# Antibody edits at the surface of a nuclear transport factor 2 family protein

The target was a nuclear transport factor 2 family protein from a Rhodospirillaceae bacterium.

Target sequence: MSDNKFKMVDGLDQPVSDYLAIMQCLNQYCHVVDRGSVEQIVAMFTDDAVLLTTYQNNDGFGGKFEGRAAIRTWYEDYDRDVRAGRRHRRHKISVPFITIDGETATSVCYLDSSTVLESANTLQVSSGRYDDKLVKSDGTWLFQERVINIHHVHQVEAFDELG

Starting antibody Fv, with each chain numbered sequentially: VH: QVQLQQPGSELVRPGASVKLSCKASGYDIDSFGLHWVKQRPGQGLEWIGNILSWLDKINYNEKFKRKATLTVDTSSNTAYMELSSLTSEDSAVYFCTVINKGYWGQGTSVTVSS VL: DVVMTQTPLSLPVSLGDQASISCRSSQSLLHINGLSLLHWYLQKPGQSPKLLIYKITNRASGVPDRFSGSGSGTDFTLKISRVEAEDLGVYFCSQQGELPVTFGGGTKLEIK

The predicted pose of the binder on its target:
Amino acid sequence: MSDNKFKMVDGLDQPVSDYLAIMQCLNQYCHVVDRGSVEQIVAMFTDDAVLLTTYQNNDGFGGKFEGRAAIRTWYEDYDRDVRAGRRHRRHKISVPFITIDGETATSVCYLDSSTVLESANTLQVSSGRYDDKLVKSDGTWLFQERVINIHHVHQVEAFDELG
Amino acid sequence: QVQLQQPGSELVRPGASVKLSCKASGYDIDSFGLHWVKQRPGQGLEWIGNILSWLDKINYNEKFKRKATLTVDTSSNTAYMELSSLTSEDSAVYFCTVINKGYWGQGTSVTVSS
Amino acid sequence: DVVMTQTPLSLPVSLGDQASISCRSSQSLLHINGLSLLHWYLQKPGQSPKLLIYKITNRASGVPDRFSGSGSGTDFTLKISRVEAEDLGVYFCSQQGELPVTFGGGTKLEIK
Repeated sequence: MSDNKFKMVDGLDQPVSDYLAIMQCLNQYCHVVDRGSVEQIVAMFTDDAVLLTTYQNNDGFGGKFEGRAAIRTWYEDYDRDVRAGRRHRRHKISVPFITIDGETATSVCYLDSSTVLESANTLQVSSGRYDDKLVKSDGTWLFQERVINIHHVHQVEAFDELG
Repeated sequence: QVQLQQPGSELVRPGASVKLSCKASGYDIDSFGLHWVKQRPGQGLEWIGNILSWLDKINYNEKFKRKATLTVDTSSNTAYMELSSLTSEDSAVYFCTVINKGYWGQGTSVTVSS
Repeated sequence: DVVMTQTPLSLPVSLGDQASISCRSSQSLLHINGLSLLHWYLQKPGQSPKLLIYKITNRASGVPDRFSGSGSGTDFTLKISRVEAEDLGVYFCSQQGELPVTFGGGTKLEIK
């Protein structure tokens, strides 16, 4: 059972460098998922991390994946089925809401992504949310849990481009 | 080996309720969505809804929103569907399934008779 | 709701024949990931449905290669190259990309 109540916080009560490092981790994921290798993506997760994915509350496109091996398989399928045949892939996130407790943290941010489907020359846009648990391991923040929940997807005809 | 165990049959009276069980073995029930499907004799398949335990989210087919209530008990690895205000139109076989992985229970035959 | 229309409703065959079953959706099943969650099931009397083909073309584990799926958009086909006795039963297509999940009405594959 989930708790939908929002927990208020009183500003930044942990080192600013940890907030910035977590923000950089979240930003790096966006670039790696757009342009990086599956191995680079998986390296952002702890060995026993959990990835949870859903699309418009439909589990046909995802589920729960435990450990790097299962997560790697999911991103290999993503690379084959979702990345292929697209250009200008862009994942964009909101400024995250971060709570830090020593060497662990949580983060919530909104996701907006876009891509052009080459086969149809159409713009695809999606919106969703990342809910994350992170741990600091050997000076680096890694995902211990990442929940990817895609709320909306739209296909739009691309505007005619000059050139 | 993944199995979804359902009782074979239920005989119930009109107007009553019944709670159907679906016990998972071979995997953790909160790892995938658990779906329920209705099949009346000689007829096609109707999706009732699913429960996504890791998100605490339940989706219902609008046709069944006031008929069915879905729950999961992760400690016993068991899903439940309660059907209320039973009528003869509720007489059917009800399957639980991890539908996108192809795991299906054997179905519970519910007979509503006066 | 996405309506799935199967034809034929009944398909009498002789063993060894090729069989072809059509499934048409009321809207395109092509989704954001380039995937179409269009699946095929076989149900034998007194049994639960058994997954044969997932995502249009992929055979589930243990399904013989005489089964093949094809199609795109709104039109999908299941083919059986050489019907065997174990293939008899009712075939259903299903779309699972939009909620509610919906099924075709079924095609009964039976001996002439």

All structures and binding changes described here were predicted by a model, not measured.

## The first heavy and light loops and their neighbours

Trial 1 made heavy S31→R, at a CDR-H1 serine whose backbone hydrogen-bonded to that of target K64. The modelled interface was essentially unchanged, so the starting design remained the reference, the best design so far. Arginine traded that bond for a salt bridge with target E66, apparently an even exchange.

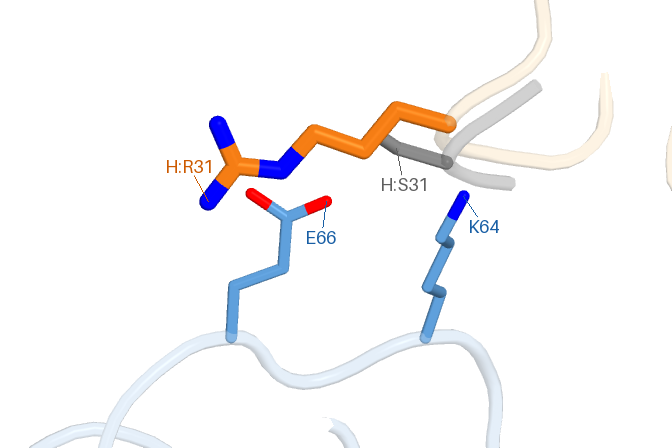
Heavy S31→R near target K64 and E66, with the old side chain gray, the new one orange and target residues blue. The close-ups each come from a single predicted structure, whose polar contacts are dashed; the discussion ignores those that don't recur across predictions.

Trial 2 made light I32→N in CDR-L1, where isoleucine lay against target Y55, Q124 and V153 and formed a backbone hydrogen bond with target R86. Predicted stability held level, and the edit was dropped. Asparagine found no lasting partner and the antibody shifted, so new heavy-chain packing may have offset the losses.

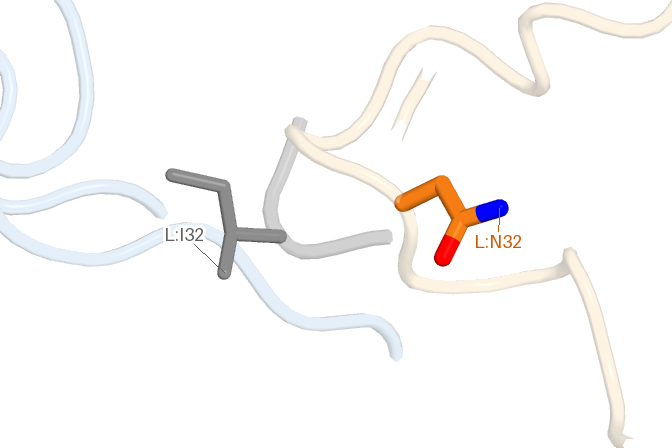
Light I32→N, with the old binder laid onto the new pose.

Trial 3 combined heavy W54→D + light G34→L + light L99→G. The tryptophan rested on target L52 and G63, the glycine grazed target D81 and R86, and the leucine met target N58. The set was predicted to destabilize the complex severely and was discarded. The antibody could not be placed reliably, leaving lost packing and crowding as possible causes.

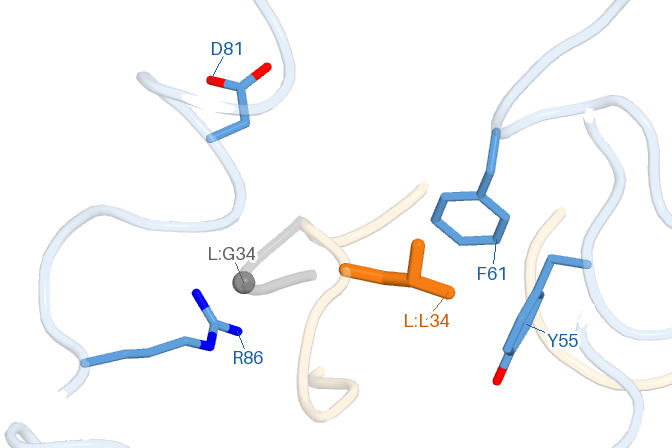
Light G34→L laid onto the earlier pose, near target Y55, F61, D81 and R86.

Trial 4 made light H31→F, replacing a histidine that leaned on target F61. The modelled interface improved, and this variant became the reference. Phenylalanine itself only brushed target V153, but light G34 gained a backbone hydrogen bond with target Q124, and heavy F32 settled against target F65. The benefit may have been indirect, through better seating of the loops.

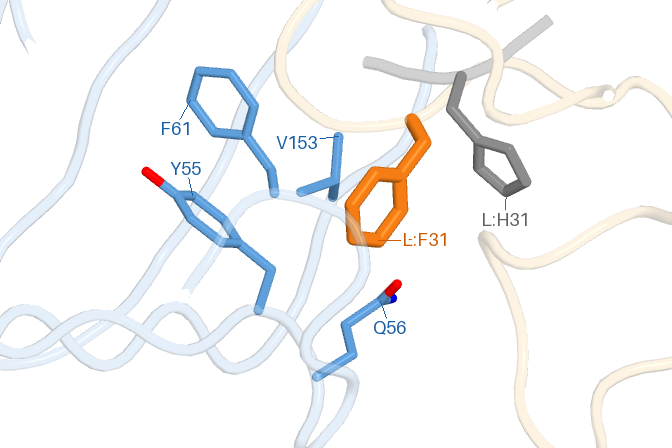
Light H31→F among target Y55, Q56, F61 and V153.

## The second and third heavy loops and the light-chain flank

Trial 5 paired heavy N59→R + light L35→F. The asparagine hydrogen-bonded to the backbone of target N57, while the leucine contacted target F61 and D81. The modelled interface deteriorated sharply, and the reference stood. No trustworthy arrangement emerged; either larger side chain might have been too bulky for its site.

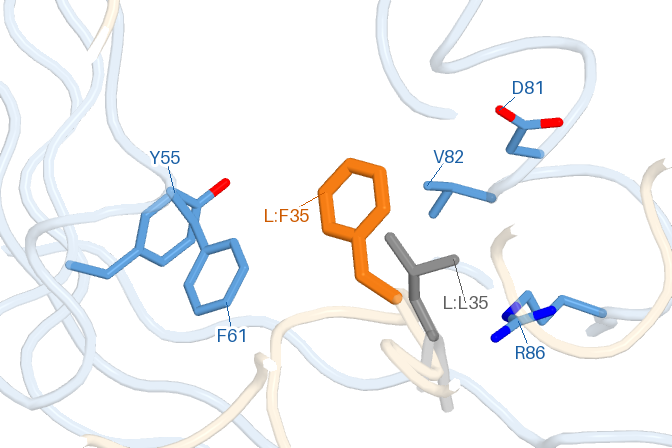
Light L35→F near target Y55, F61, D81, V82 and R86.

Trial 6 made heavy W54→D + heavy N100→S. The tryptophan covered target L52, D59, G63 and K64 and hydrogen-bonded to the backbone of target T53; the asparagine bonded to that of target D59. The pair was predicted to destabilize the complex greatly and was rejected. The binding geometry was uncertain, but replacing a broad ring with a carboxylate near target D59 plausibly cost packing and added repulsion.

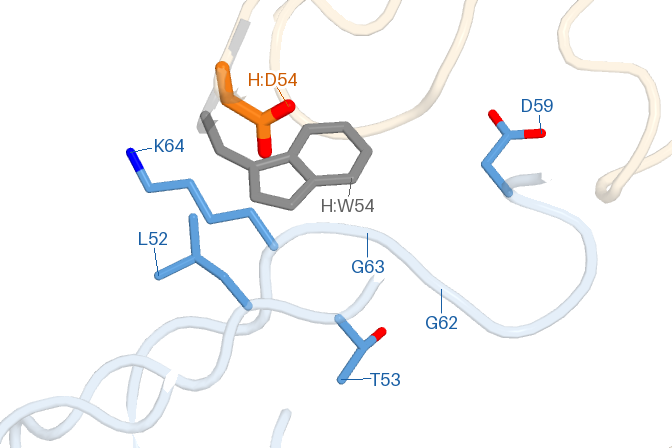
Heavy W54→D near target L52, T53, D59, G62, G63 and K64.

## Around target F61 and F65

Trial 7 combined heavy F32→I + light L30→F + light F31→K. Heavy F32 lay on target G63 and F65, while light L30 and F31 skimmed target Q155 and V153, respectively. The modelled interface deteriorated, and none of the edits was kept. Light F30 packed against target Q155, but heavy I32 and light K31 made only glancing contacts. The antibody moved, losing hydrogen bonds to target D59 and the salt bridge to target K64, which probably outweighed the gain.

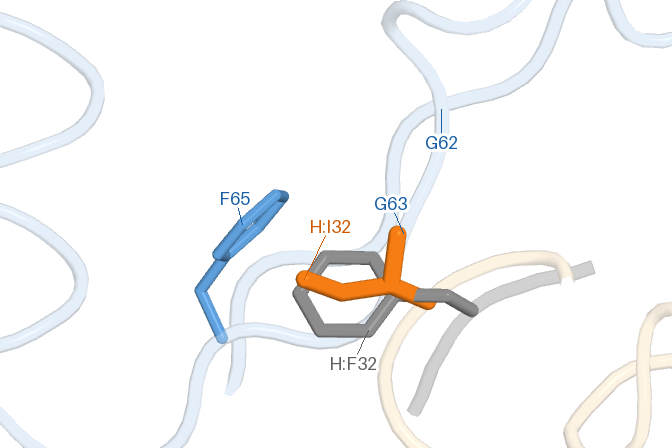
Heavy F32→I beside target G62, G63 and F65.

Trial 8 paired heavy D30→T + light L35→Q. The aspartate formed a salt bridge with target K64, and the leucine touched target F61 and D81. Predicted stability scarcely moved, leaving the reference in place. Threonine gave up the bridge, while glutamine kept both contacts and added target V82, perhaps in compensation.

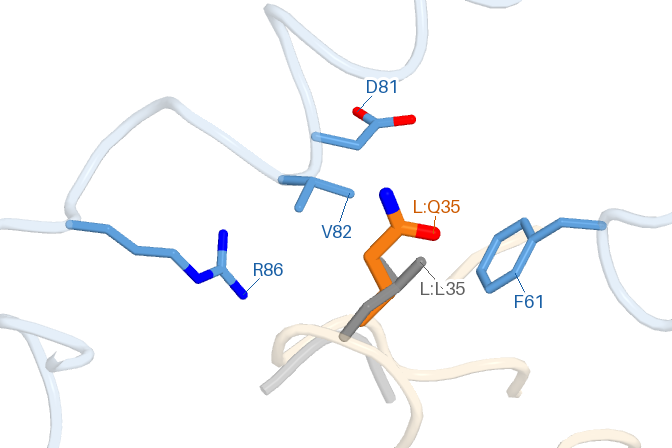
Light L35→Q beside target F61, D81, V82 and R86.

Trial 9 made heavy W54→Y + light N33→F. The tryptophan spanned the patch around target L52 and G63, and the asparagine had a backbone hydrogen bond with target R86. The modelled interface neither improved nor deteriorated appreciably, so the reference stayed. Tyrosine retained target L52, G63 and K64, suggesting that another aromatic ring could serve. Phenylalanine reached target F61, V82 and I150, possibly balancing the hydrogen bonds lost at both positions.

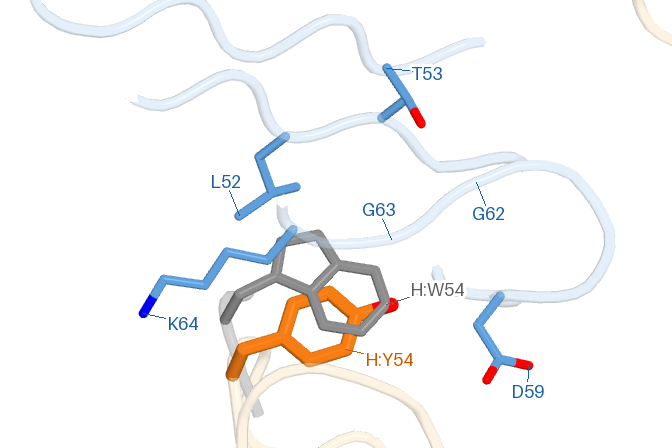
Heavy W54→Y near target L52, T53, D59, G62, G63 and K64.

Trial 10 made light N33→A + light L99→N, changing the same partner of target R86 and the CDR-L3 leucine against target N58. The pair was predicted to stabilize the complex and entered the reference. Alanine kept its backbone bond, added another with target Q124 and touched target V82, while light N99 only grazed target N57 and N58. A small side chain may have let CDR-L1 approach more closely, although neither edit was tested alone.

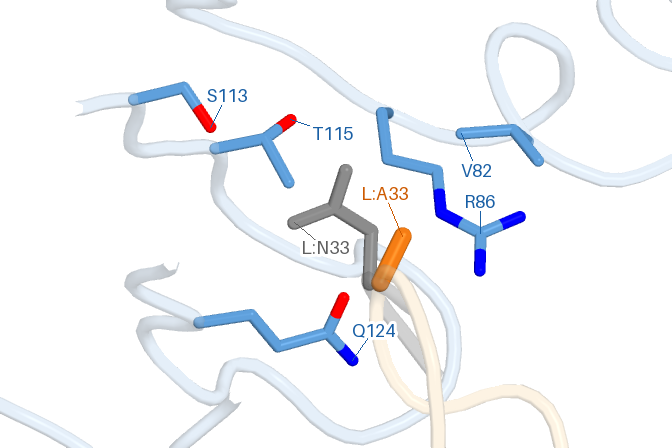
Light N33→A among target V82, R86, S113, T115 and Q124.

Trial 11 made heavy F32→Y, adding a hydroxyl to the ring against target F65. The modelled interface was about as good as before, and the edit was set aside. Tyrosine preserved that contact, and its hydroxyl seemed to offer nothing further. Heavy G33 lost a backbone bond to target D59 without evident cost.

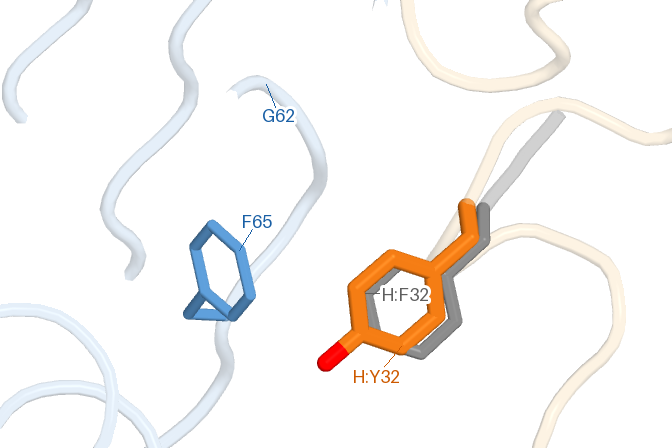
Heavy F32→Y beside target G62 and F65.

Trial 12 paired heavy N100→Q + light I32→Y. The CDR-H3 asparagine touched target G60 and hydrogen-bonded to its backbone; the isoleucine lay against target Y55 and F61. The modelled interface improved, giving a new reference. Glutamine bonded to the backbones of target G60 and G62 and contacted target F61. Tyrosine kept the isoleucine's partners and added target S126, I150 and V153. Greater reach probably helped at one or both sites.

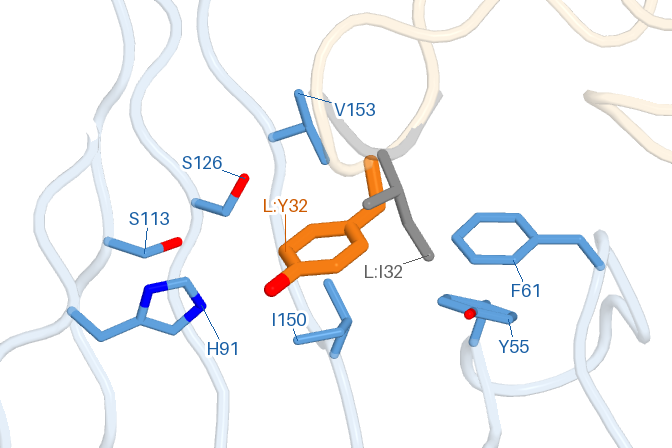
Light I32→Y among target Y55, F61, H91, S113, S126, I150 and V153.

## The light-chain face and the heavy-chain rim

Trial 13 made light F31→H + light L35→I. The phenylalanine by then contacted target Y55, N58, G60 and F61, with a backbone bond to target Q124; the leucine touched target F61 and D81. The pair was predicted to destabilize the complex and was dropped. Isoleucine added target V82, but histidine retained only target F61 and the backbone bond. Together with trial 4, this suggested a preference for the less polar ring.

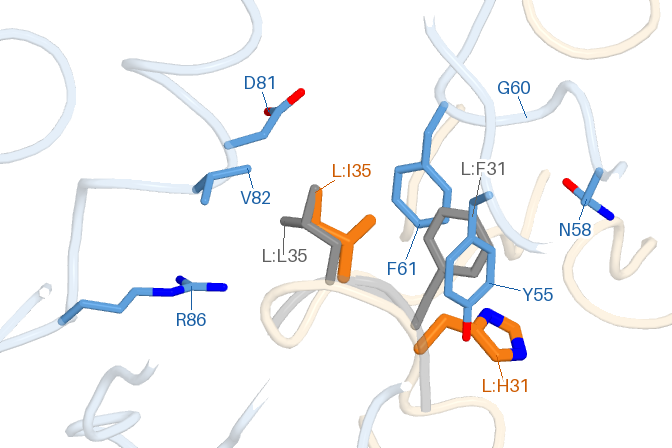
Light F31→H + light L35→I near target Y55, N58, G60, F61, D81, V82 and R86.

Trial 14 combined heavy F32→L + light L35→V + light N58→F. The first residue lay on target F65, the second on target F61 and D81, and the third had no consistent partner. The modelled interface improved, and all three edits joined the reference. Leucine kept target F65, valine contacted target F61 and V82, and phenylalanine took up target D81. Heavy K101 gained a salt bridge with target D77, and light Y32 and Y54 hydrogen-bonded to target H91 and R80, respectively. These collective gains apparently outweighed lost backbone bonds to target Q124.

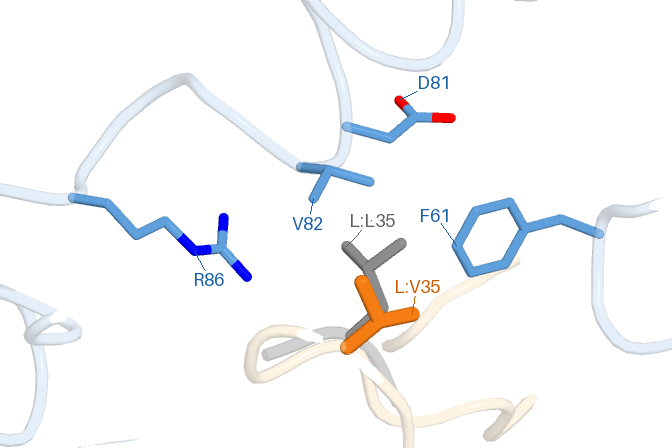
Light L35→V beside target F61, D81, V82 and R86.

Trial 15 paired heavy S31→N + light Y54→T. The serine touched target K64 and bonded to its backbone, and the framework tyrosine hydrogen-bonded to target R80. The modelled interface deteriorated, so the reference was retained. Asparagine added a hydrogen bond to target E66, but threonine made no stable contact. Losing the bond to target R80, along with the target K64 salt bridge and the target H91 bond, likely cost more.

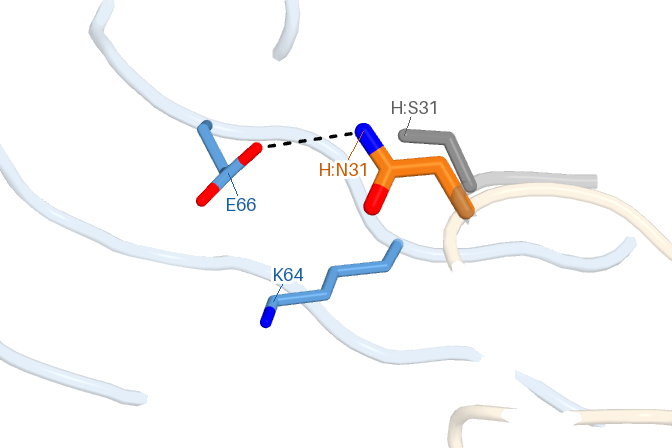
Heavy S31→N beside target K64 and E66.

Trial 16 made light A33→D, where alanine formed a backbone hydrogen bond with target R86. This single edit was predicted to destabilize the complex severely and was rejected. Aspartate merely brushed target Y78, V82, R86, Q124 and S126, and heavy-chain hydrogen bonds to target T53, Q56 and D59 were lost. The site probably stripped water from the carboxylate without offering a salt bridge in return.

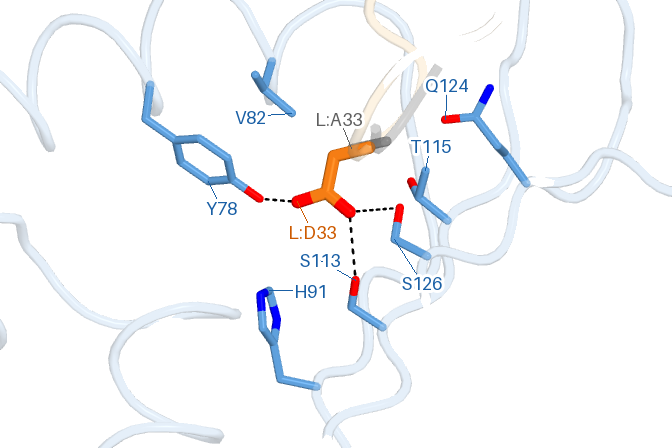
Light A33→D among target Y78, V82, H91, S113, T115, Q124 and S126.

Trial 17 made light Q96→H in CDR-L3, where glutamine hydrogen-bonded with target N58, D59 and G60. Predicted stability was much the same, and the reference stood. Histidine kept the first two bonds and rested against target G60, apparently an adequate substitute.

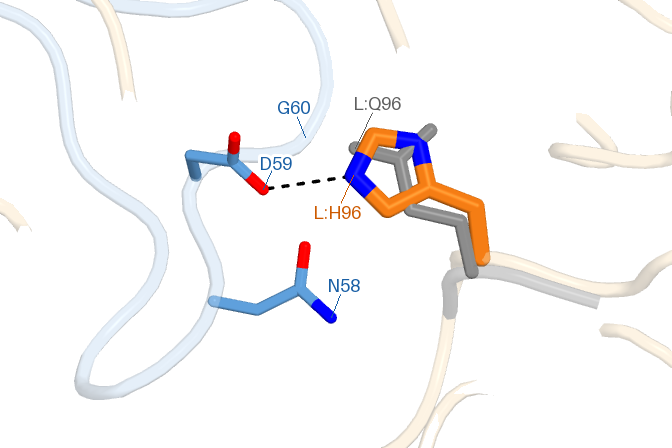
Light Q96→H beside target N58, D59 and G60.

## The whole interface

The best design came from trial 14, and its confidently modelled interface was greatly improved over the start. It carried heavy F32→L + N100→Q and light H31→F + I32→Y + N33→A + L35→V + N58→F + L99→N.

Final sequence: VH: QVQLQQPGSELVRPGASVKLSCKASGYDIDSLGLHWVKQRPGQGLEWIGNILSWLDKINYNEKFKRKATLTVDTSSNTAYMELSSLTSEDSAVYFCTVIQKGYWGQGTSVTVSS VL: DVVMTQTPLSLPVSLGDQASISCRSSQSLLFYAGVSLLHWYLQKPGQSPKLLIYKITFRASGVPDRFSGSGSGTDFTLKISRVEAEDLGVYFCSQQGENPVTFGGGTKLEIK

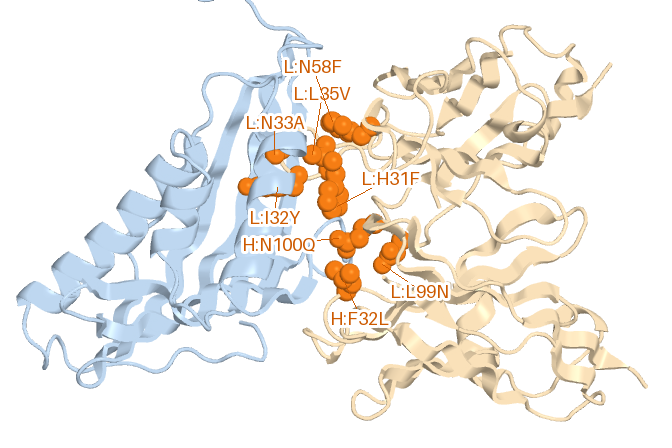
The final complex, with the target pale blue, the binder pale orange and side chains that differ from the start as orange spheres.

The predictions favored a binder that surrounded the target's Y55–G62 loop, with hydrogen bonds from heavy H35, N59 and Q100 and light Q96, and an aromatic ring at heavy 54. Phenylalanine at light 31 was the only gain isolated by a single edit. Combined edits supported tyrosine at light 32, reaching target H91 and I150, alanine at light 33, and compact valine at light 35. Light Y54 and F58 and heavy K101 extended the interface along the target helix bearing D77, R80 and D81.

The predictions most clearly disfavored aspartate at light 33. With less certainty, because other edits accompanied them, they also argued against aspartate at heavy 54, lysine at light 31, threonine at light 54, and extra bulk at light 35 or heavy 59.